Biochemist: The target is a GNAT family acetyltransferase from Lactobacillaceae: MTKSITIRPCRKSENFSEISKLYLKTWKSAYKNLLPQNLLTQLNEHTWSPQKRWQNTLIAENDLKIIGVCSFGPSRSDMFSNYGEVYSIYIDPENQHIGAGSQLLKQALNDLRQHGYHSVFLWVLYNNMPAICFYKK

The starting binder is a nanobody, numbered sequentially along its chain: QVKLEESGGGLVQAGGSLRLSCAASGRTSSILNMGWFRQTPGKERELVAAIIPSSGYTHYADSVKGRFTISRDNAKSTVYLQMNSLKPEDTAVYYCAAYDYTEYRFYWGPGTQVTVSS

This is the structural model for those sequences.
């Protein structure tokens, strides 16, 4: 069976401009009807800093094009100390529904487990509002 | 950094009302969502209500629709939860949360106890 999606670690020399454009594209698409236009027009490639997290970032590729990005690491919440956390998963709107998001999440959970995090949480925007999901070994 | 402080909790009889407040301070310009979660002993924290302060867009858990109202005062960086027709099952610690979209990070308040007696 031909693989169409490759999941790999982000590289130190990664094209972070392409990643920032992916963040911008997916964020604007997700919130175009939920946020005021003046906030949306303030967003640009410098709104996010993906280079700061490259060591804890997975890339999804299709035909050598970045279509998804997942950031993860230790919990940043005192109430979930010793947990792993998936900080974000962004999928190119034009490449949704081909399994990139679930493949990124699966690999992020595996990587966190290998680093000793057997309980993981993820904040998601369900119906455009925050929700929390838990994953255990 | 964002700091959240809840107030307005307390003891109330079933059928009564309470108004919770959550004041945000610090770097609040990147806050996308604010809302309220609640937690009872032995259970996981659950969403009660959320608001997008910039648009006023709101969301409610099914268990509180029609009884609770979330609102905001952007000049004070504050959100409110008006809780009417309170039931004993609404008894919980209520936590304010805020989501910073540039950090992909939730900030939490210390929580305020709401106790509804029958």
């Amino acid at each position: 069976m031909t693989k169409s999606i490759t999941i790999r670690p982000c590289r130190k020399s990664e094209n972070f401009s392409e990643i920032s454009k992916l963040y911008l594209k997916t964020w604007k698409s997700a919130y175009k009807n939920l946020l005021p236009q003046n906030l949306l027009t303030q967003l640009n490639e410098h709104t996010w800093s993906p280079q700061k997290r490259w060591q804890n970032t997975l890339i999804a590729e299709n035909d050598l094009k970045i279509i998804g990005v997942c950031s993860f690491g230790p919990s940043r919440s005192d109430m979930f100390s010793n947990y792993g956390e998936v900080y974000s998963i962004y999928i190119d709107p034009e490449n949704q529904h081909i399994g990139a998001g679930s493949q990124l999440l699966k690999q992020a959970l595996n990587d966190l487990r290998q680093h000793g995090y057997h309980s993981v949480f993820l904040w998601v925007l369900y119906n455009n509002m925050p929700a929390i999901c838990f994953y255990k070994k | 950094q964002v700091k959240l402080e809840e107030s307005g909790g307390g003891l109330v009889q079933a059928g009564g009302s309470l108004r919770l407040s959550c004041a945000a301070s610090g770097r609040t310009s990147s806050i996308l969502n604010m809302g309220w979660f609640r937690q009872t002993p032995g259970k996981e924290r659950e969403l009660v209500a959320a608001i997008i302060p910039s648009s006023g867009y709101t969301h409610y858990a099914d268990s509180v629709k029609g009884r609770f109202t979330i609102s905001r005062d952007n000049a004070k960086s504050t959100v409110y939860l008006q809780m009417n027709s309170l039931k004993p099952e609404d008894t919980a610690v209520y936590y304010c949360a805020a989501y910073d979209y540039t950090e992909y990070r939730f900030y939490w308040g210390p929580g305020t106890q709401v106790t509804v007696s029958s």

What is the site like?

Structural biologist: It spans helices, strands and loops, mixing aromatic and aliphatic side chains with polar and charged ones. All structures and outcomes here come from computation, not from an assay.

Biochemist: Is the binder's Tyr104Glu mutation, in CDR3, going to weaken binding?

Structural biologist: No, predicted binding is far better. The start has no reliable pose, whereas Glu104 forms a salt bridge with target Arg53, hydrogen-bonds to Ser88 and Tyr90, and lies against Trp48. A carboxylate seems to suit these polar partners. This design becomes the baseline.

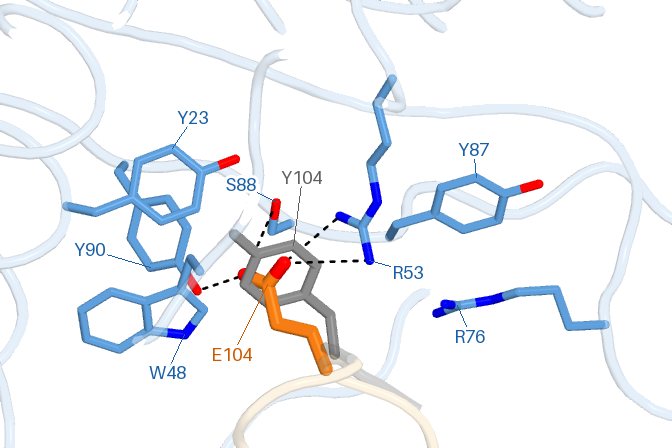
Tyr104Glu near target Arg53, Ser88 and Tyr90, with the old side chain gray, the new one orange and target residues blue. The close-ups each come from a single predicted structure, whose polar contacts are dashed; a bond that most other predictions lack is treated as absent in the text.

Biochemist: Glu104Thr with Arg105Asp makes a better binder. Agree or disagree?

Structural biologist: Disagree; it is predicted to be far worse. No dependable pose remains. Both Glu104's network and Arg105's contacts with target Arg76 are at stake, so neither mutation takes sole blame.

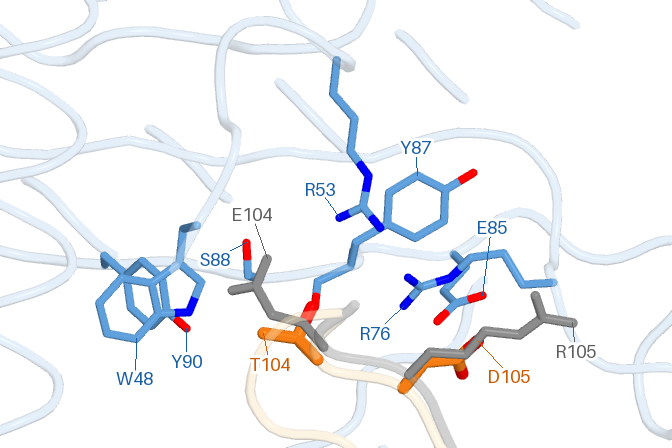
Glu104Thr and Arg105Asp, with target Arg53, Arg76 and Glu85.

Biochemist: Does Ile52Met with Phe106Tyr bind less well than the baseline?

Structural biologist: Yes, less well in the model. In CDR2, Met52 reaches target Tyr31, Leu34 and Pro130, where isoleucine makes little contact, and Tyr106 gains a hydrogen bond to target Glu85. But the pose shifts and Glu104 stops packing against target Tyr90, which may outweigh those gains.

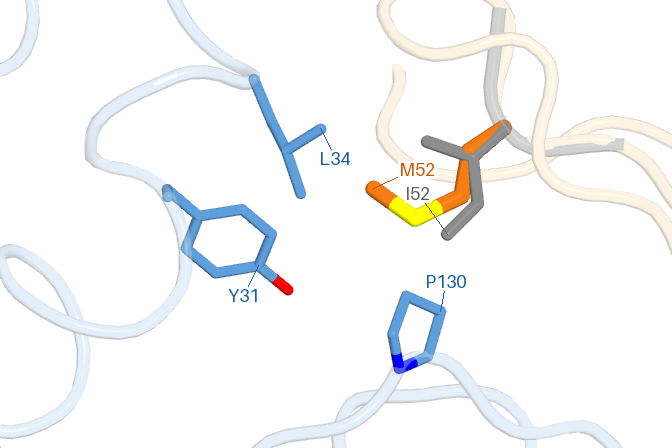
Ile52Met near target Tyr31, Leu34 and Pro130, with the old binder laid onto the new pose.

Biochemist: Glu104Tyr with Phe106Thr: good or bad for binding?

Structural biologist: Bad; predicted binding drops. Tyr104 sits against target Trp48 and Arg53 but lacks glutamate's salt bridge and hydrogen bonds. Thr106 hydrogen-bonds to target Trp123 but loses Pro130. Either loss could matter.

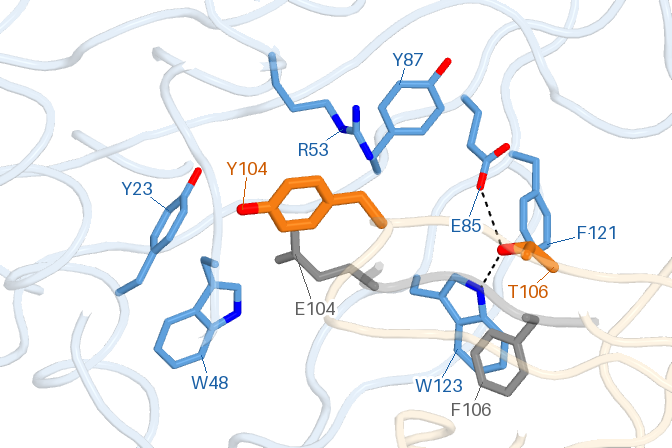
Glu104Tyr and Phe106Thr, with target Trp48, Arg53 and Trp123.

Biochemist: Does Ser54Gln with Tyr57Thr raise, lower or preserve binding?

Structural biologist: It preserves predicted binding. Gln54 firms up a faint contact with target Pro36, while Thr57 gives up a faint one with Asn127. These CDR2 mutations are not kept.

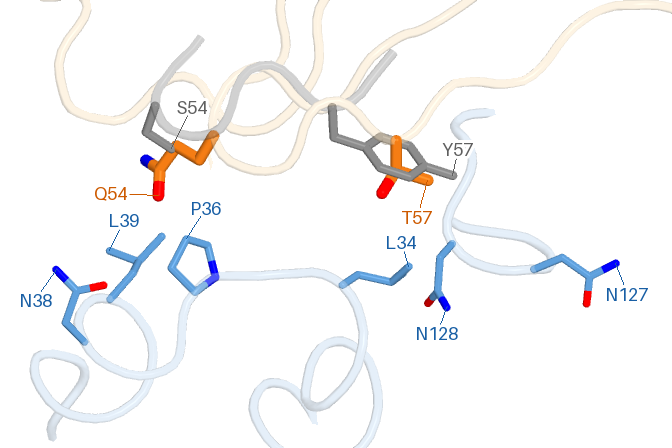
Ser54Gln and Tyr57Thr, with target Pro36 and Asn127.

Biochemist: Is Ile52Tyr with Tyr101Met going to bind worse?

Structural biologist: No, it is predicted to bind better. Tyr52 rests on target Tyr31 and Leu34, where isoleucine only grazes the surface. In CDR3, Met101 keeps target Trp27 and Leu43 but drops Thr47. The ring's reach may help, though the two effects aren't separated. Both join the baseline.

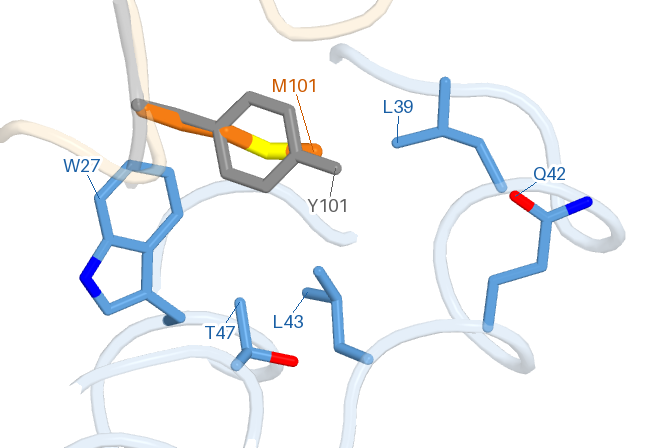
Tyr101Met, with target Trp27, Leu43 and Thr47.

Biochemist: Tyr99Phe, in CDR3, improves binding. Agree or disagree?

Structural biologist: Disagree; the prediction is about equal. Without the hydroxyl, the ring's contact with target Trp27 fades, while binder Tyr57 gains a hydrogen bond to target Asn128. The baseline keeps Tyr99.

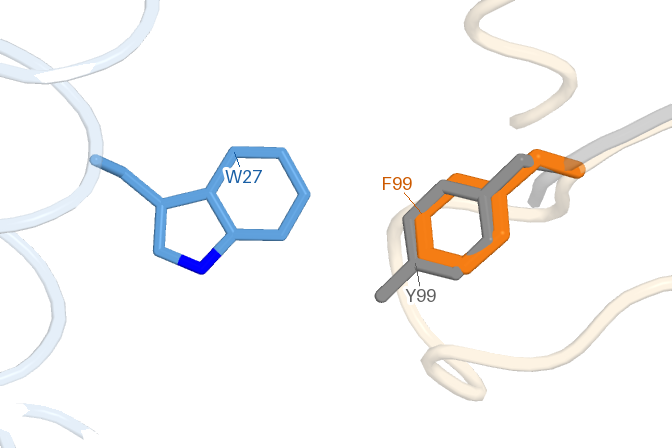
Tyr99Phe beside target Trp27.

Biochemist: Does Glu103Trp bind less well?

Structural biologist: Yes, predicted binding is weaker. Glu103's backbone hydrogen-bonds to target Arg53 and Arg76; tryptophan keeps only the Arg76 bond, and neighbouring Glu104 loses its bond to target Ser88. The bulk may disturb the loop.

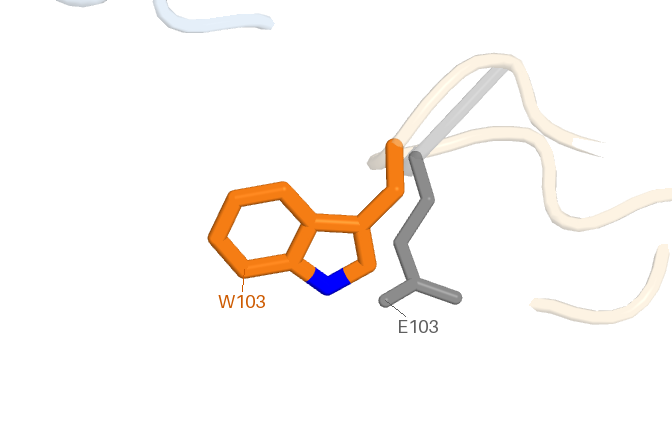
Glu103Trp, with no target residue close enough to draw.

Biochemist: Thr102Leu with Glu103Leu: good or bad?

Structural biologist: Bad; predicted binding drops sharply. Yet position 102 still brushes target Thr47 and Trp48, and 103 keeps both backbone bonds. The contacts don't explain this result.

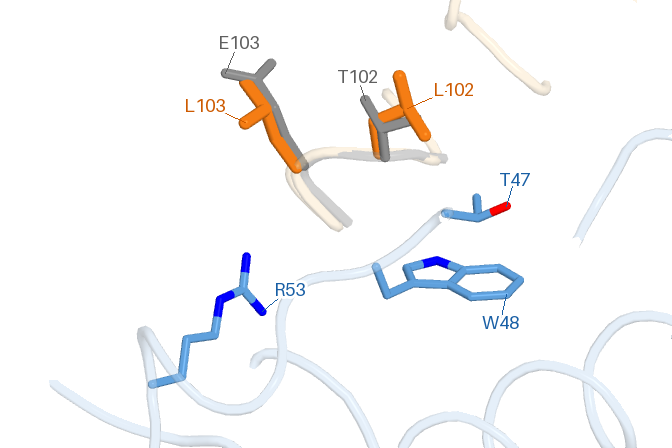
Thr102Leu and Glu103Leu, with target Thr47, Trp48 and Arg53.

Biochemist: Does Met101Tyr with Thr102Ser raise, lower or preserve binding?

Structural biologist: It lowers it in the model. Tyr101 regains target Thr47, and Ser102 stays as peripheral as threonine. The contacts offer no clear cause, but touching more residues is no guarantee of improvement.

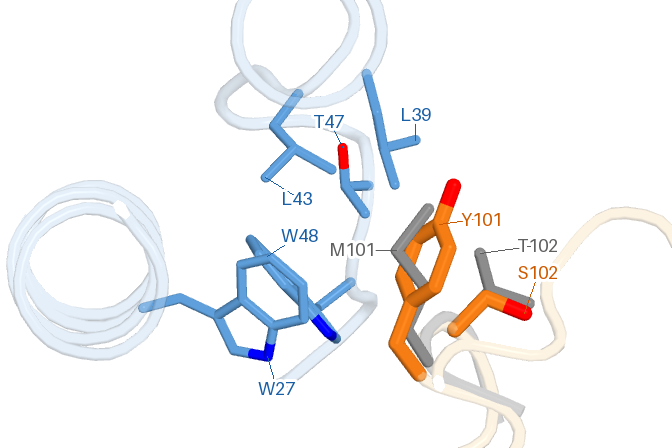
Met101Tyr and Thr102Ser, with target Trp27, Leu43 and Thr47.

Biochemist: Will Tyr57Arg with Met101Leu bind worse?

Structural biologist: Yes, worse, as modelled. Baseline Tyr57 lies against target Leu34 and Asn128, while arginine finds no lasting partner. Leu101 keeps target Trp27 but trades packing on Leu43 for Trp48. Losing either the ring or methionine's flexible reach could be responsible.

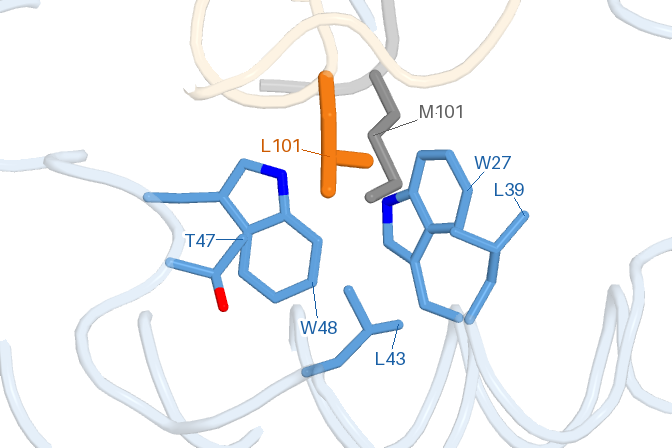
Met101Leu, with target Trp27, Leu43 and Trp48.

Biochemist: Asn33Ser with Tyr99Phe beats the baseline. Agree or disagree?

Structural biologist: Agree; predicted binding is far better. In CDR1, Ser33 settles against target Pro130, which asparagine only skims. Position 99 moves from target Trp27 to Trp123 and Pro130, and binder Ala50 and Tyr52 gain target Met129 and Leu35, respectively. Since Tyr99Phe alone changes little, Ser33 matters, by itself or with Phe99, perhaps because a smaller residue allows a closer fit. Both are carried forward.

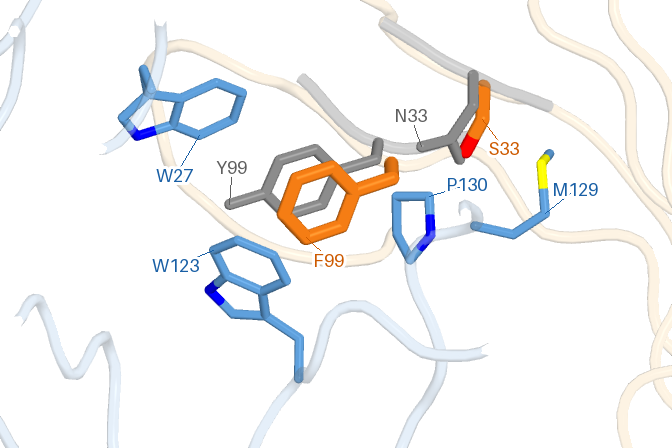
Asn33Ser and Tyr99Phe, with target Trp27, Trp123 and Pro130.

Biochemist: Does Tyr52Val with Glu104Phe bind less well?

Structural biologist: Yes, far less well by prediction, with no trustworthy pose. Baseline Tyr52 spans the target loops around Leu34 and Met129. Valine is probably too short for that, and phenylalanine cannot reproduce Glu104's polar side-chain bonds.

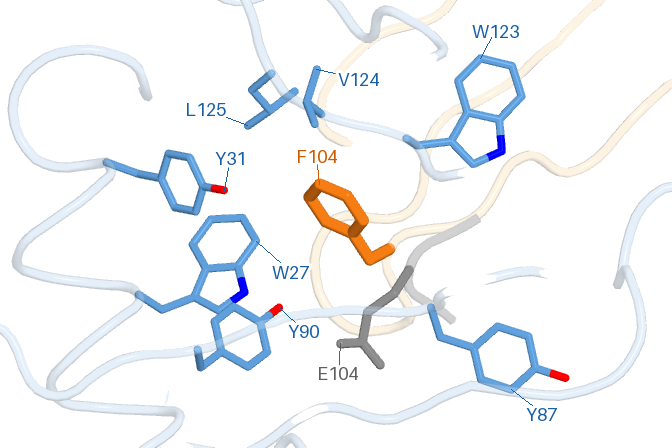
Glu104Phe, with target Trp27, Tyr87, Tyr90 and Trp123.

Biochemist: Ser55Met, in CDR2: good or bad?

Structural biologist: Bad; computed binding falls steeply. Serine hydrogen-bonds to the backbone of target Leu34. Methionine touches Leu35 and Pro36 but loses that bond, and binder Ser33 and Tyr52 lose contacts too. A small hydroxyl side chain appears to help seat the loop.

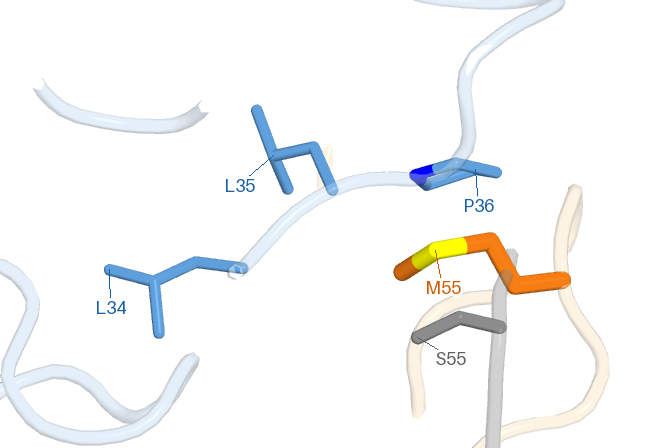
Ser55Met, with target Leu34, Leu35 and Pro36.

Biochemist: Does Leu32Phe with Ser33Met raise, lower or preserve binding?

Structural biologist: It greatly lowers predicted binding. Leu32 nestles against target Trp27, Tyr31 and Leu35; phenylalanine loses both aromatics and meets Leu39. Met33 still touches target Pro130, but the pose shifts, suggesting that CDR1 lacks room for the combined bulk.

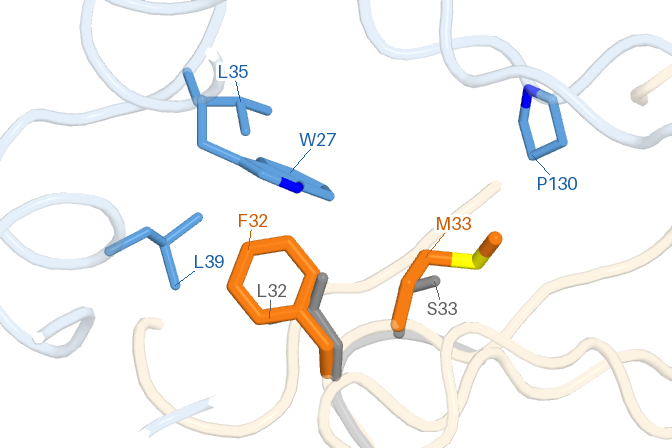
Leu32Phe and Ser33Met near target Trp27, Leu35 and Pro130, with the old binder laid onto the new pose.

Biochemist: Is Tyr57Trp with Phe99Leu going to bind worse?

Structural biologist: Yes, far worse in the prediction. Trp57 loses tyrosine's hydrogen bond to target Asn128 and its contact with Met129. Leu99 retains target Trp123 and Pro130, but binder Ser33 and Tyr52 lose packing. Either mutation might loosen this patch.

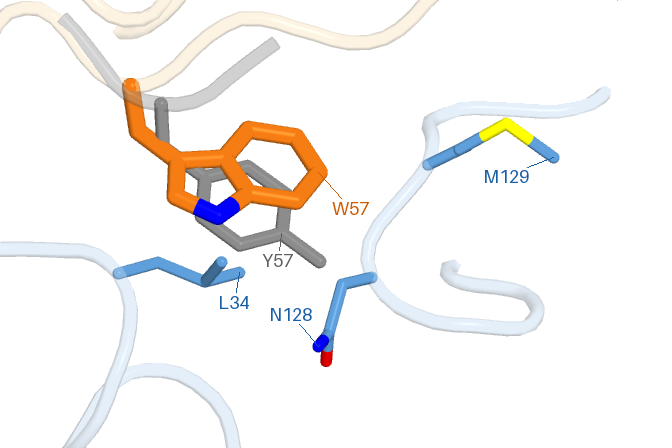
Tyr57Trp, with target Leu34, Asn128 and Met129.

Biochemist: Tyr52Ile with Phe106Val makes a better binder. Agree or disagree?

Structural biologist: Disagree; it is expected to bind far worse. Ile52 keeps only target Leu34 and Met129, losing the hydrogen bond to Asn128's backbone. Val106 keeps target Trp123 but loses Pro130 and Ala131. Both smaller side chains seem to cover too little.

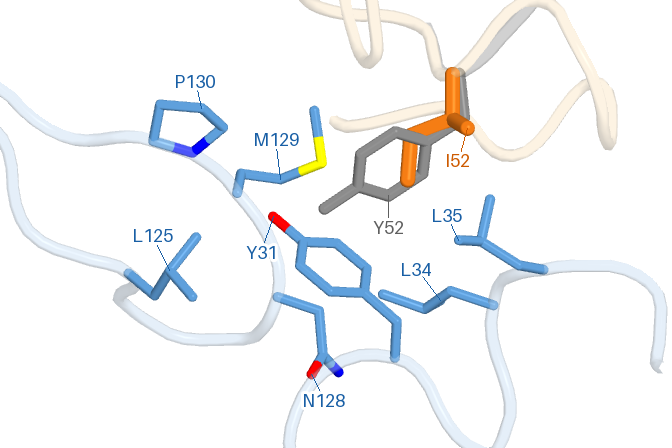
Tyr52Ile, with target Tyr31, Leu34, Asn128 and Met129.

Biochemist: Which design is best overall?

Structural biologist: The one carrying Asn33Ser, Ile52Tyr, Tyr99Phe, Tyr101Met and Tyr104Glu, which has a confidently modelled interface and far better predicted binding than the start: QVKLEESGGGLVQAGGSLRLSCAASGRTSSILSMGWFRQTPGKERELVAAIYPSSGYTHYADSVKGRFTISRDNAKSTVYLQMNSLKPEDTAVYYCAAFDMTEERFYWGPGTQVTVSS

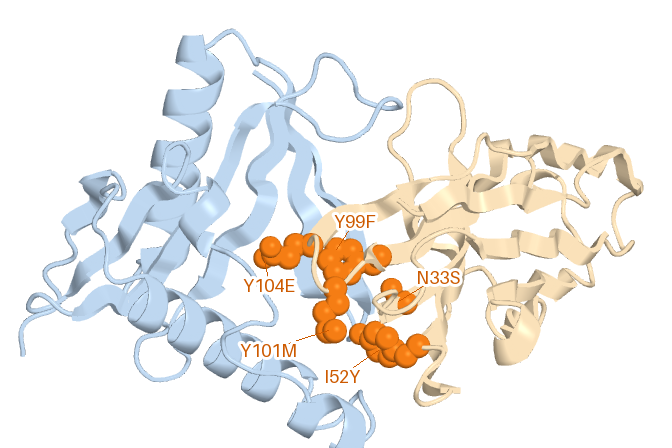
The final complex, with the target pale blue, the binder pale orange and side chains that differ from the start as orange spheres.

Biochemist: So what does this target want from a binder?

Structural biologist: In CDR3, the predictions favor glutamate at 104, facing target Arg53, Ser88 and Tyr90. Around it they favor Glu103, flexible Met101 against target Trp27 and Leu43, and phenylalanines at 99 and 106 over target Trp123 and Pro130. In CDR2, they favor tyrosines at 52 and 57, which bridge target Leu34 and Asn128, and serine at 55 for its hydrogen bond. In CDR1, they favor Leu32 beside a small Ser33.

They argue against removing the carboxylate at 104, adding bulk at 32, 33, 55 or 103, and shrinking the rings at 52 and 106. The evidence is most direct at 55, 103 and 104, where single mutations change the outcome; most other preferences rest on paired mutations.